The target is ATP synthase subunit delta from Alphaproteobacteria.

Target sequence: MIQTSETAQRYARALFELAQDKGDLATIHKDFRAFAALIKTSADLRKLLDSPAFSRDVKVSALAEIAKKAGYSPLFGKFLGTMATNGRANDILGAEFAFDQFYAKQRGVQRAIVRTAKEMTGAEKSRIESLLARVVGGDVELTSEVDPSLIGGIQLRLGSKLVDASVAKKLERMNTVMKGA

Starting minibinder: SPSPVYDESDPEAMNRLLSEALRLADEDPEEALEMLRDLAERSTGIFRAGARLLYREILEAYRRQ

This is the structural model for those sequences.
Amino acid sequence: MIQTSETAQRYARALFELAQDKGDLATIHKDFRAFAALIKTSADLRKLLDSPAFSRDVKVSALAEIAKKAGYSPLFGKFLGTMATNGRANDILGAEFAFDQFYAKQRGVQRAIVRTAKEMTGAEKSRIESLLARVVGGDVELTSEVDPSLIGGIQLRLGSKLVDASVAKKLERMNTVMKGA
Amino acid sequence: SPSPVYDESDPEAMNRLLSEALRLADEDPEEALEMLRDLAERSTGIFRAGARLLYREILEAYRRQ
């Protein structure tokens, strides 16, 4: 589970505001998600970002090369360099999480994570998205995860909070219908 | 325990070599790649990991040009 520091949130907010002023939010969001995916899949990149053995200059230059290879926006490339220059390269993943939350709220879209014991079908996912949209009064972007240890249950997280009992009860009814076919 | 290394006890030298390879990435990517490959083969631990990462990143960028 990714943890976001107060520092990471401040960097993400600054980037979000600059991207918004320049009309670049969608581009920066795409680039940031791509880089976060690279961190999650590359142990060597995580070591580069996290280890104090690498100088800040090496981290800054490496991030610039990665951004060039990937074709990231100059604003996003500069952002990565700024975090590394300030000794915060290890906070970049937390900053992505915070930026993603700011971006979702700006679109009027709430993010939700649903965990089930078995993979949901597209139809099941759509039904849950519709239910949540009615509850929150806006669009919901649902991410589904499989956790086999959940026996007959559903976990729902909306943003950073657990959902109230009335939503959980409705989802459990939907989960029972999906199992029973 | 023994470490095969350029200067086994000098992380500043290792960081300078990595920085130099990165500086060359645009101007002379073939030399940068050779330096990083050599560094990865002759280093262990964290600097080997860094050299391998940068080798792959620069190689892919070079191939796209």

Every structure here, and every change in binding, comes from a model's prediction of the interface rather than from measurement.

## Position 25

We begin in the binder's first helix, with A to P at position 25. The alanine only grazes the target's E65.

The modelled interface deteriorates sharply, and the model cannot place this binder with confidence. Proline lacks a backbone amide hydrogen, so it probably disrupts the helix.

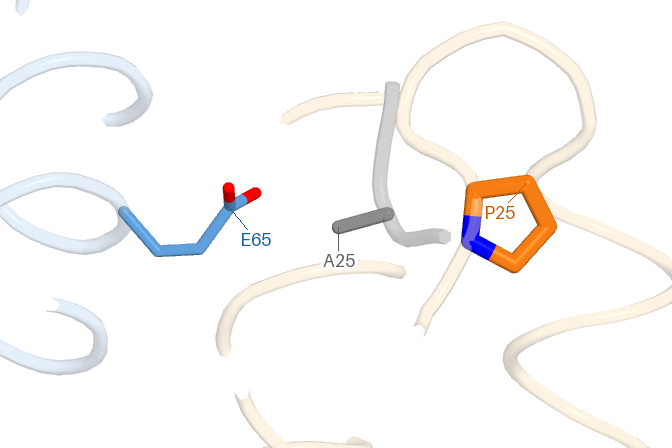
A to P at position 25, overlaid on the earlier pose near E65, with the old side chain gray, the new one orange and target residues blue. Only one of the repeated predictions is pictured each time, with dashes for its possible hydrogen bonds; some don't hold up in repeat predictions, and the text doesn't count them.

## Position 26

Next door, we try D to T at position 26. The aspartate forms a salt bridge with the target's K68, but also lies near the like-charged E65.

This design is a much poorer predicted binder, with no reliable pose. Threonine removes the repulsion and the salt bridge together, and the bridge may matter more. Its branched side chain also suits helices poorly.

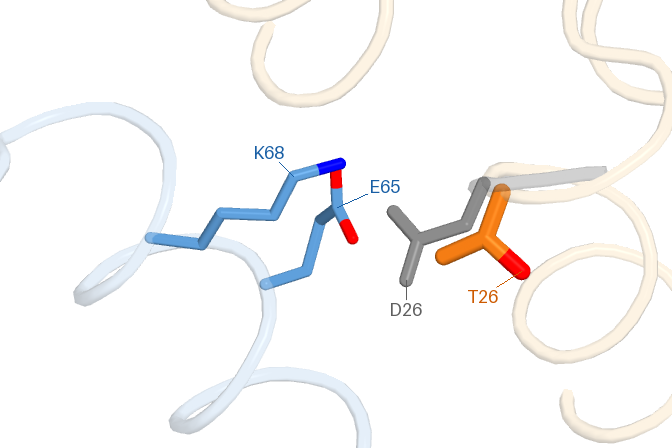
D to T at position 26, overlaid on the earlier pose beside the target's E65 and K68.

## Position 49

In the binder's third helix, the swap is A to R at position 49. The alanine brushes the target's D44 and K47.

The result is a far poorer predicted binder, whose placement is uncertain. Arginine could in principle pair with D44, but it may be too large here, or be repelled by K47.

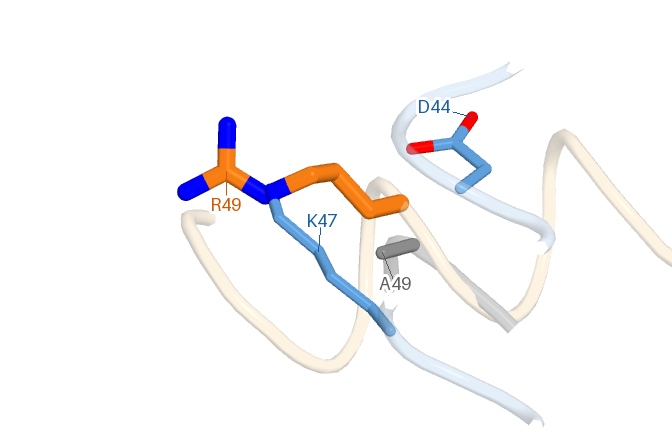
A to R at position 49, overlaid on the earlier pose with the target's D44 and K47.

## Positions 22 and 65

This design combines L to F at position 22 with Q to H at position 65. The binder's L22, in helix 1, rests against the target's S61, A62 and E65. Its Q65, at the chain's end, makes no lasting contact.

The modelled interface deteriorates, and no dependable pose emerges. I suspect the ring crowds leucine's site, but the swaps cannot be judged separately.

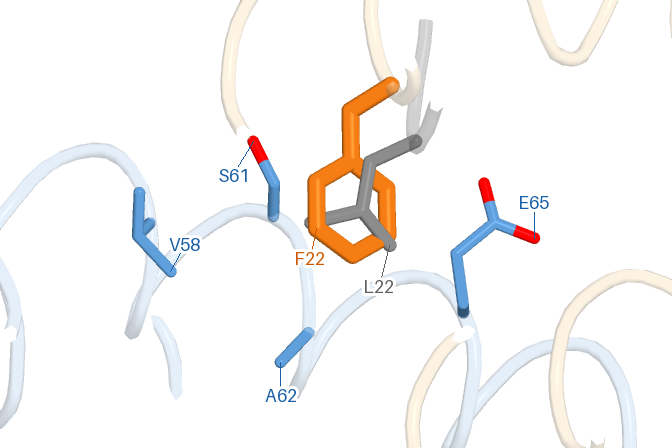
L to F at position 22, with the target's V58, S61, A62 and E65.

## Positions 22 and 64

Now we pair L to I at position 22 with R to I at position 64. The leucine lies against the target's S61, A62 and E65, while the arginine, in helix 3, hydrogen-bonds to the backbone of the target's K69.

Together they give a poorer predicted binder that the model cannot settle in place. Altered shape at 22, the missing hydrogen-bond donor at 64, or both could be responsible.

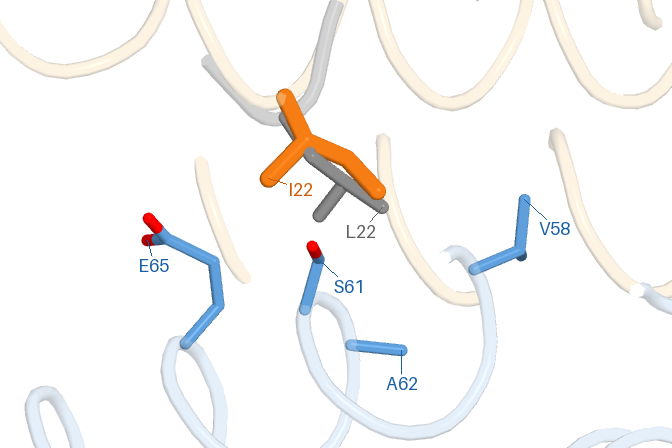
L to I at position 22, with the target's V58, S61, A62 and E65.

## Position 47

Consider F to M at position 47. This phenylalanine in helix 3 leans on A53 and F54 in a target loop.

Here the modelled interface deteriorates, and the pose becomes uncertain. Methionine is hydrophobic too, but a flexible chain probably substitutes poorly for a flat ring against the target's F54.

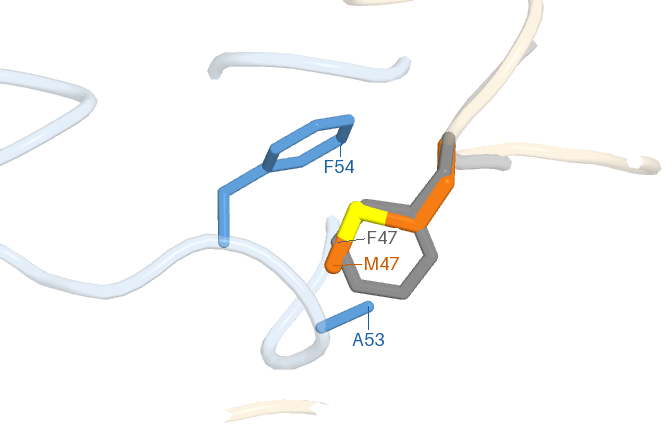
F to M at position 47, beside the target's A53 and F54.

## Position 22

We return to the leucine touching the target's S61, A62 and E65, with L to K at position 22.

This is a far poorer predicted binder, without a trustworthy pose. Although the target's E65 offers an opposite charge, the site seems to prefer leucine's nonpolar shape, which would also fit the earlier designs here.

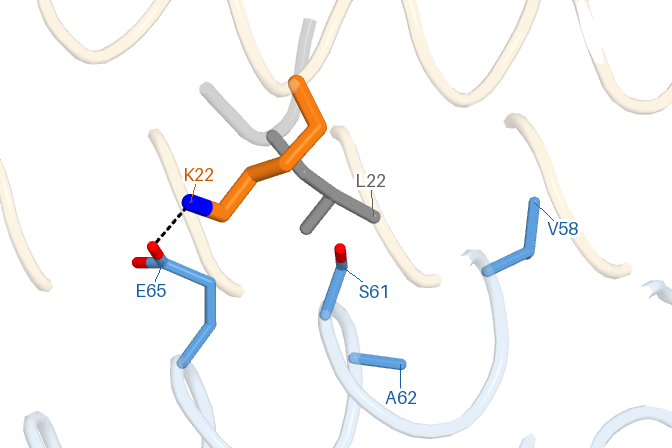
L to K at position 22, with the target's V58, S61, A62 and E65.

## Position 58

Next is I to F at position 58, where helix 3 presses on the target's E65.

The modelled interface deteriorates badly, leaving no clear placement. There may be too little room for a ring, so the starting design remains the running best.

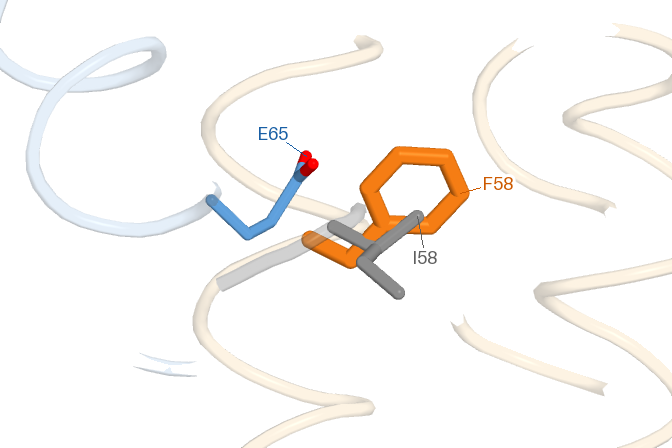
I to F at position 58, overlaid on the earlier pose near the target's E65.

## Position 53

Also in helix 3, we try L to F at position 53. The leucine nestles against the target's D44, L45 and L48.

This design is a far better predicted binder and becomes the running best. The phenylalanine keeps those neighbors and reaches the target's I66, which the binder's E57 stops touching. The larger ring probably fills a mostly hydrophobic hollow more completely.

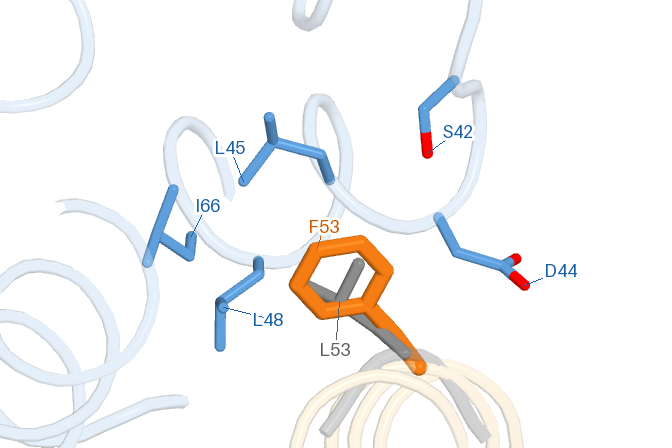
L to F at position 53, among the target's S42, D44, L45, L48 and I66.

## Position 50

With F53 in place, the swap is G to F at position 50. The glycine, in helix 3, just skims the target's F54.

The modelled interface deteriorates steeply, and the model loses confidence in the pose. Glycine likely lets the helix approach closely, so a ring would collide with the target.

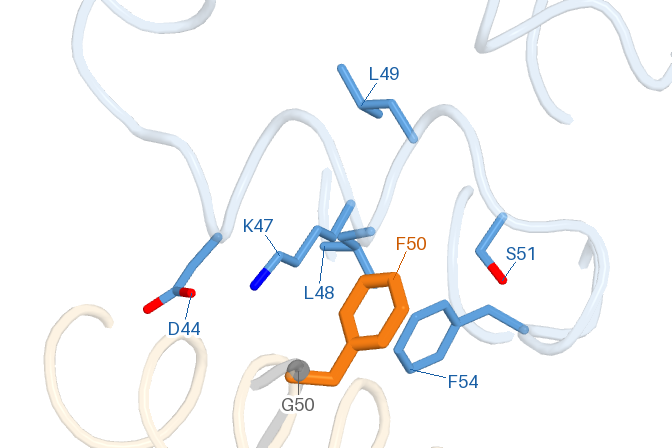
G to F at position 50, overlaid on the earlier pose among the target's D44, K47, L48, L49, S51 and F54.

## Position 60

Now comes a charge reversal in helix 3, E to R at position 60. The glutamate lies against the target's K69 and forms a salt bridge with it.

The modelled interface improves, and R60 joins the running best. The arginine itself makes no persistent contact. The target's K69 loses the binder's E57 too and pairs instead with the binder's D26, while the binder's A49 settles against the target's D44 and K47. The benefit may therefore be indirect, arising from this rearrangement.

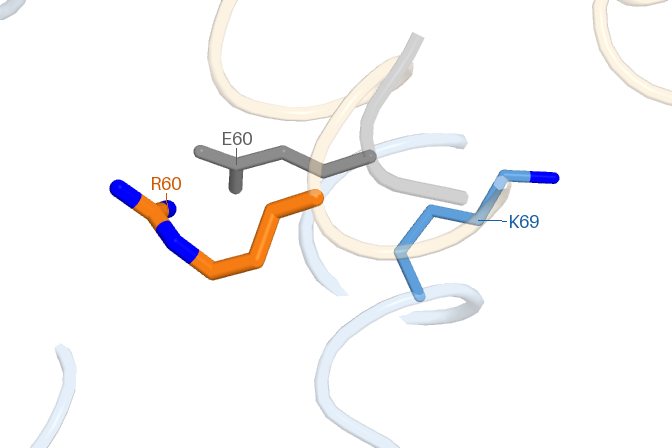
E to R at position 60, near the target's K69.

## Position 64

This time we change the arginine that hydrogen-bonds to the target's K69 backbone on its own, with R to L at position 64.

We get a poorer predicted binder. Leucine has no stable contact, and the binder's F53 loses a contact with the target's L38. Like isoleucine earlier, leucine cannot supply the side-chain hydrogen bond, which may help hold this end of the helix down.

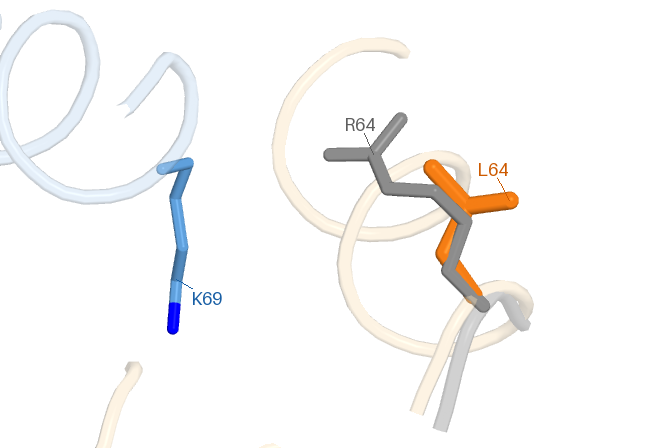
R to L at position 64, near the target's K69.

## Position 53 again

Here the swap is F to M at position 53. In the running best, the ring touches the target's L38, S42, D44, L45 and I66.

The modelled interface deteriorates greatly. Methionine keeps D44, L45 and I66 and picks up L48, but misses L38 and S42. The binder's R52 also loses its salt bridge to the target's D44, and its A49 leaves the target's K47. Since leucine and methionine both trail phenylalanine, a broad, rigid ring seems to be what this site favors.

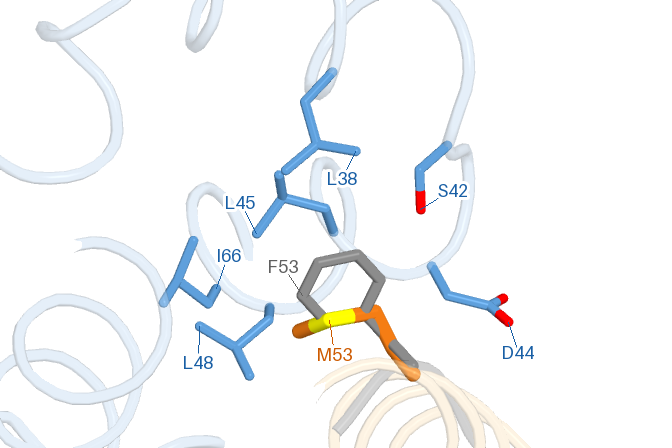
F to M at position 53, among the target's L38, S42, D44, L45, L48 and I66.

## Positions 46 and 57

This design makes two swaps in helix 3, I to P at position 46 and E to W at position 57. The isoleucine contacts the target's K47, S51 and F54, while the glutamate now hardly reaches the target's L38.

The pair yields a better predicted binder, and both enter the running best. Proline retains K47 and F54, trading S51 for A53. Tryptophan spreads across the target's L38, I66, K69 and A70 and hydrogen-bonds to the I66 backbone, while the binder's I58 regains the target's E65. That broad contact makes tryptophan a plausible cause, but neither swap is tested alone.

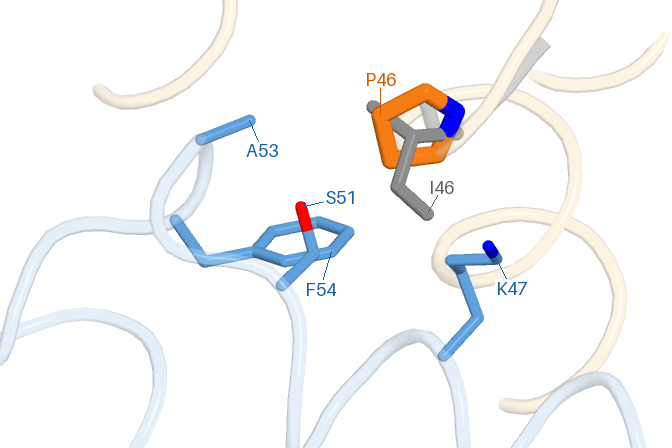
I to P at position 46, with the target's K47, S51, A53 and F54.

## Positions 15 and 47

We combine N to G at position 15 with F to Y at position 47. The asparagine, in helix 1, hydrogen-bonds to the target's backbone at A53 and S55 and touches its F54, S55 and V58. The phenylalanine rests on the target's A53 and F54.

This design is a poorer predicted binder, so neither swap is kept. Tyrosine preserves the ring's contacts and adds a hydrogen bond to the target's A53 backbone. The binder's P46 and L54 also gain the target's S51 and I66, respectively. However, glycine merely grazes the target's V58, which the binder's L18 no longer touches. Losing the asparagine probably outweighs the gains, though tyrosine's own effect is unknown.

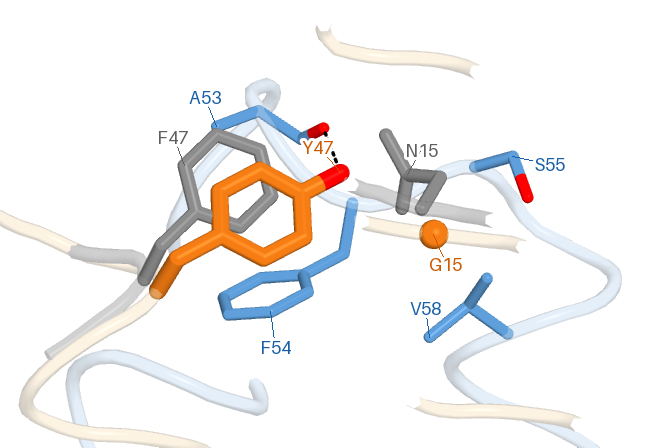
N to G at position 15 and F to Y at position 47, with the target's A53, F54, S55 and V58.

## What the predictions favor

The best design overall carries I to P at position 46, L to F at position 53, E to W at position 57 and E to R at position 60. It is a far better predicted binder than the start, with a confidently modelled interface.

Its sequence: SPSPVYDESDPEAMNRLLSEALRLADEDPEEALEMLRDLAERSTGPFRAGARFLYRWILRAYRRQ

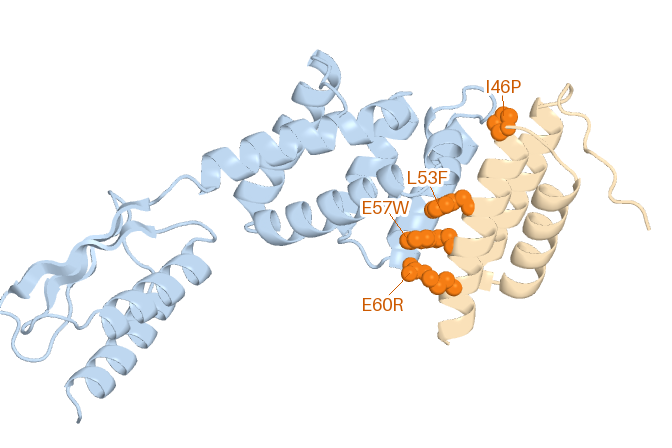
The whole final complex, with the target pale blue, the binder pale orange and side chains that differ from the start as orange spheres.

The predictions favor large aromatics on helix 3, facing the target's L38, L45 and I66. The binder's F53 has the clearest support, while W57 and P46 are supported only as a pair. At the target's A53 to S55 loop, they favor a ring at binder position 47 and probably a hydrogen-bonding asparagine at 15. On helix 1, leucine suits position 22, and the acidic D26 pairs with the target's K68 and K69.

The binder's R52 supplies a salt bridge to the target's D44. Arginine is also preferred to leucine at binder position 64, and to glutamate at 60, even without a direct contact there.

Bulk is not favored everywhere. The predictions argue for keeping the binder's A49 and G50 small, and against a ring at 58, lysine at 22, proline at 25, or methionine in place of the rings at 47 and 53.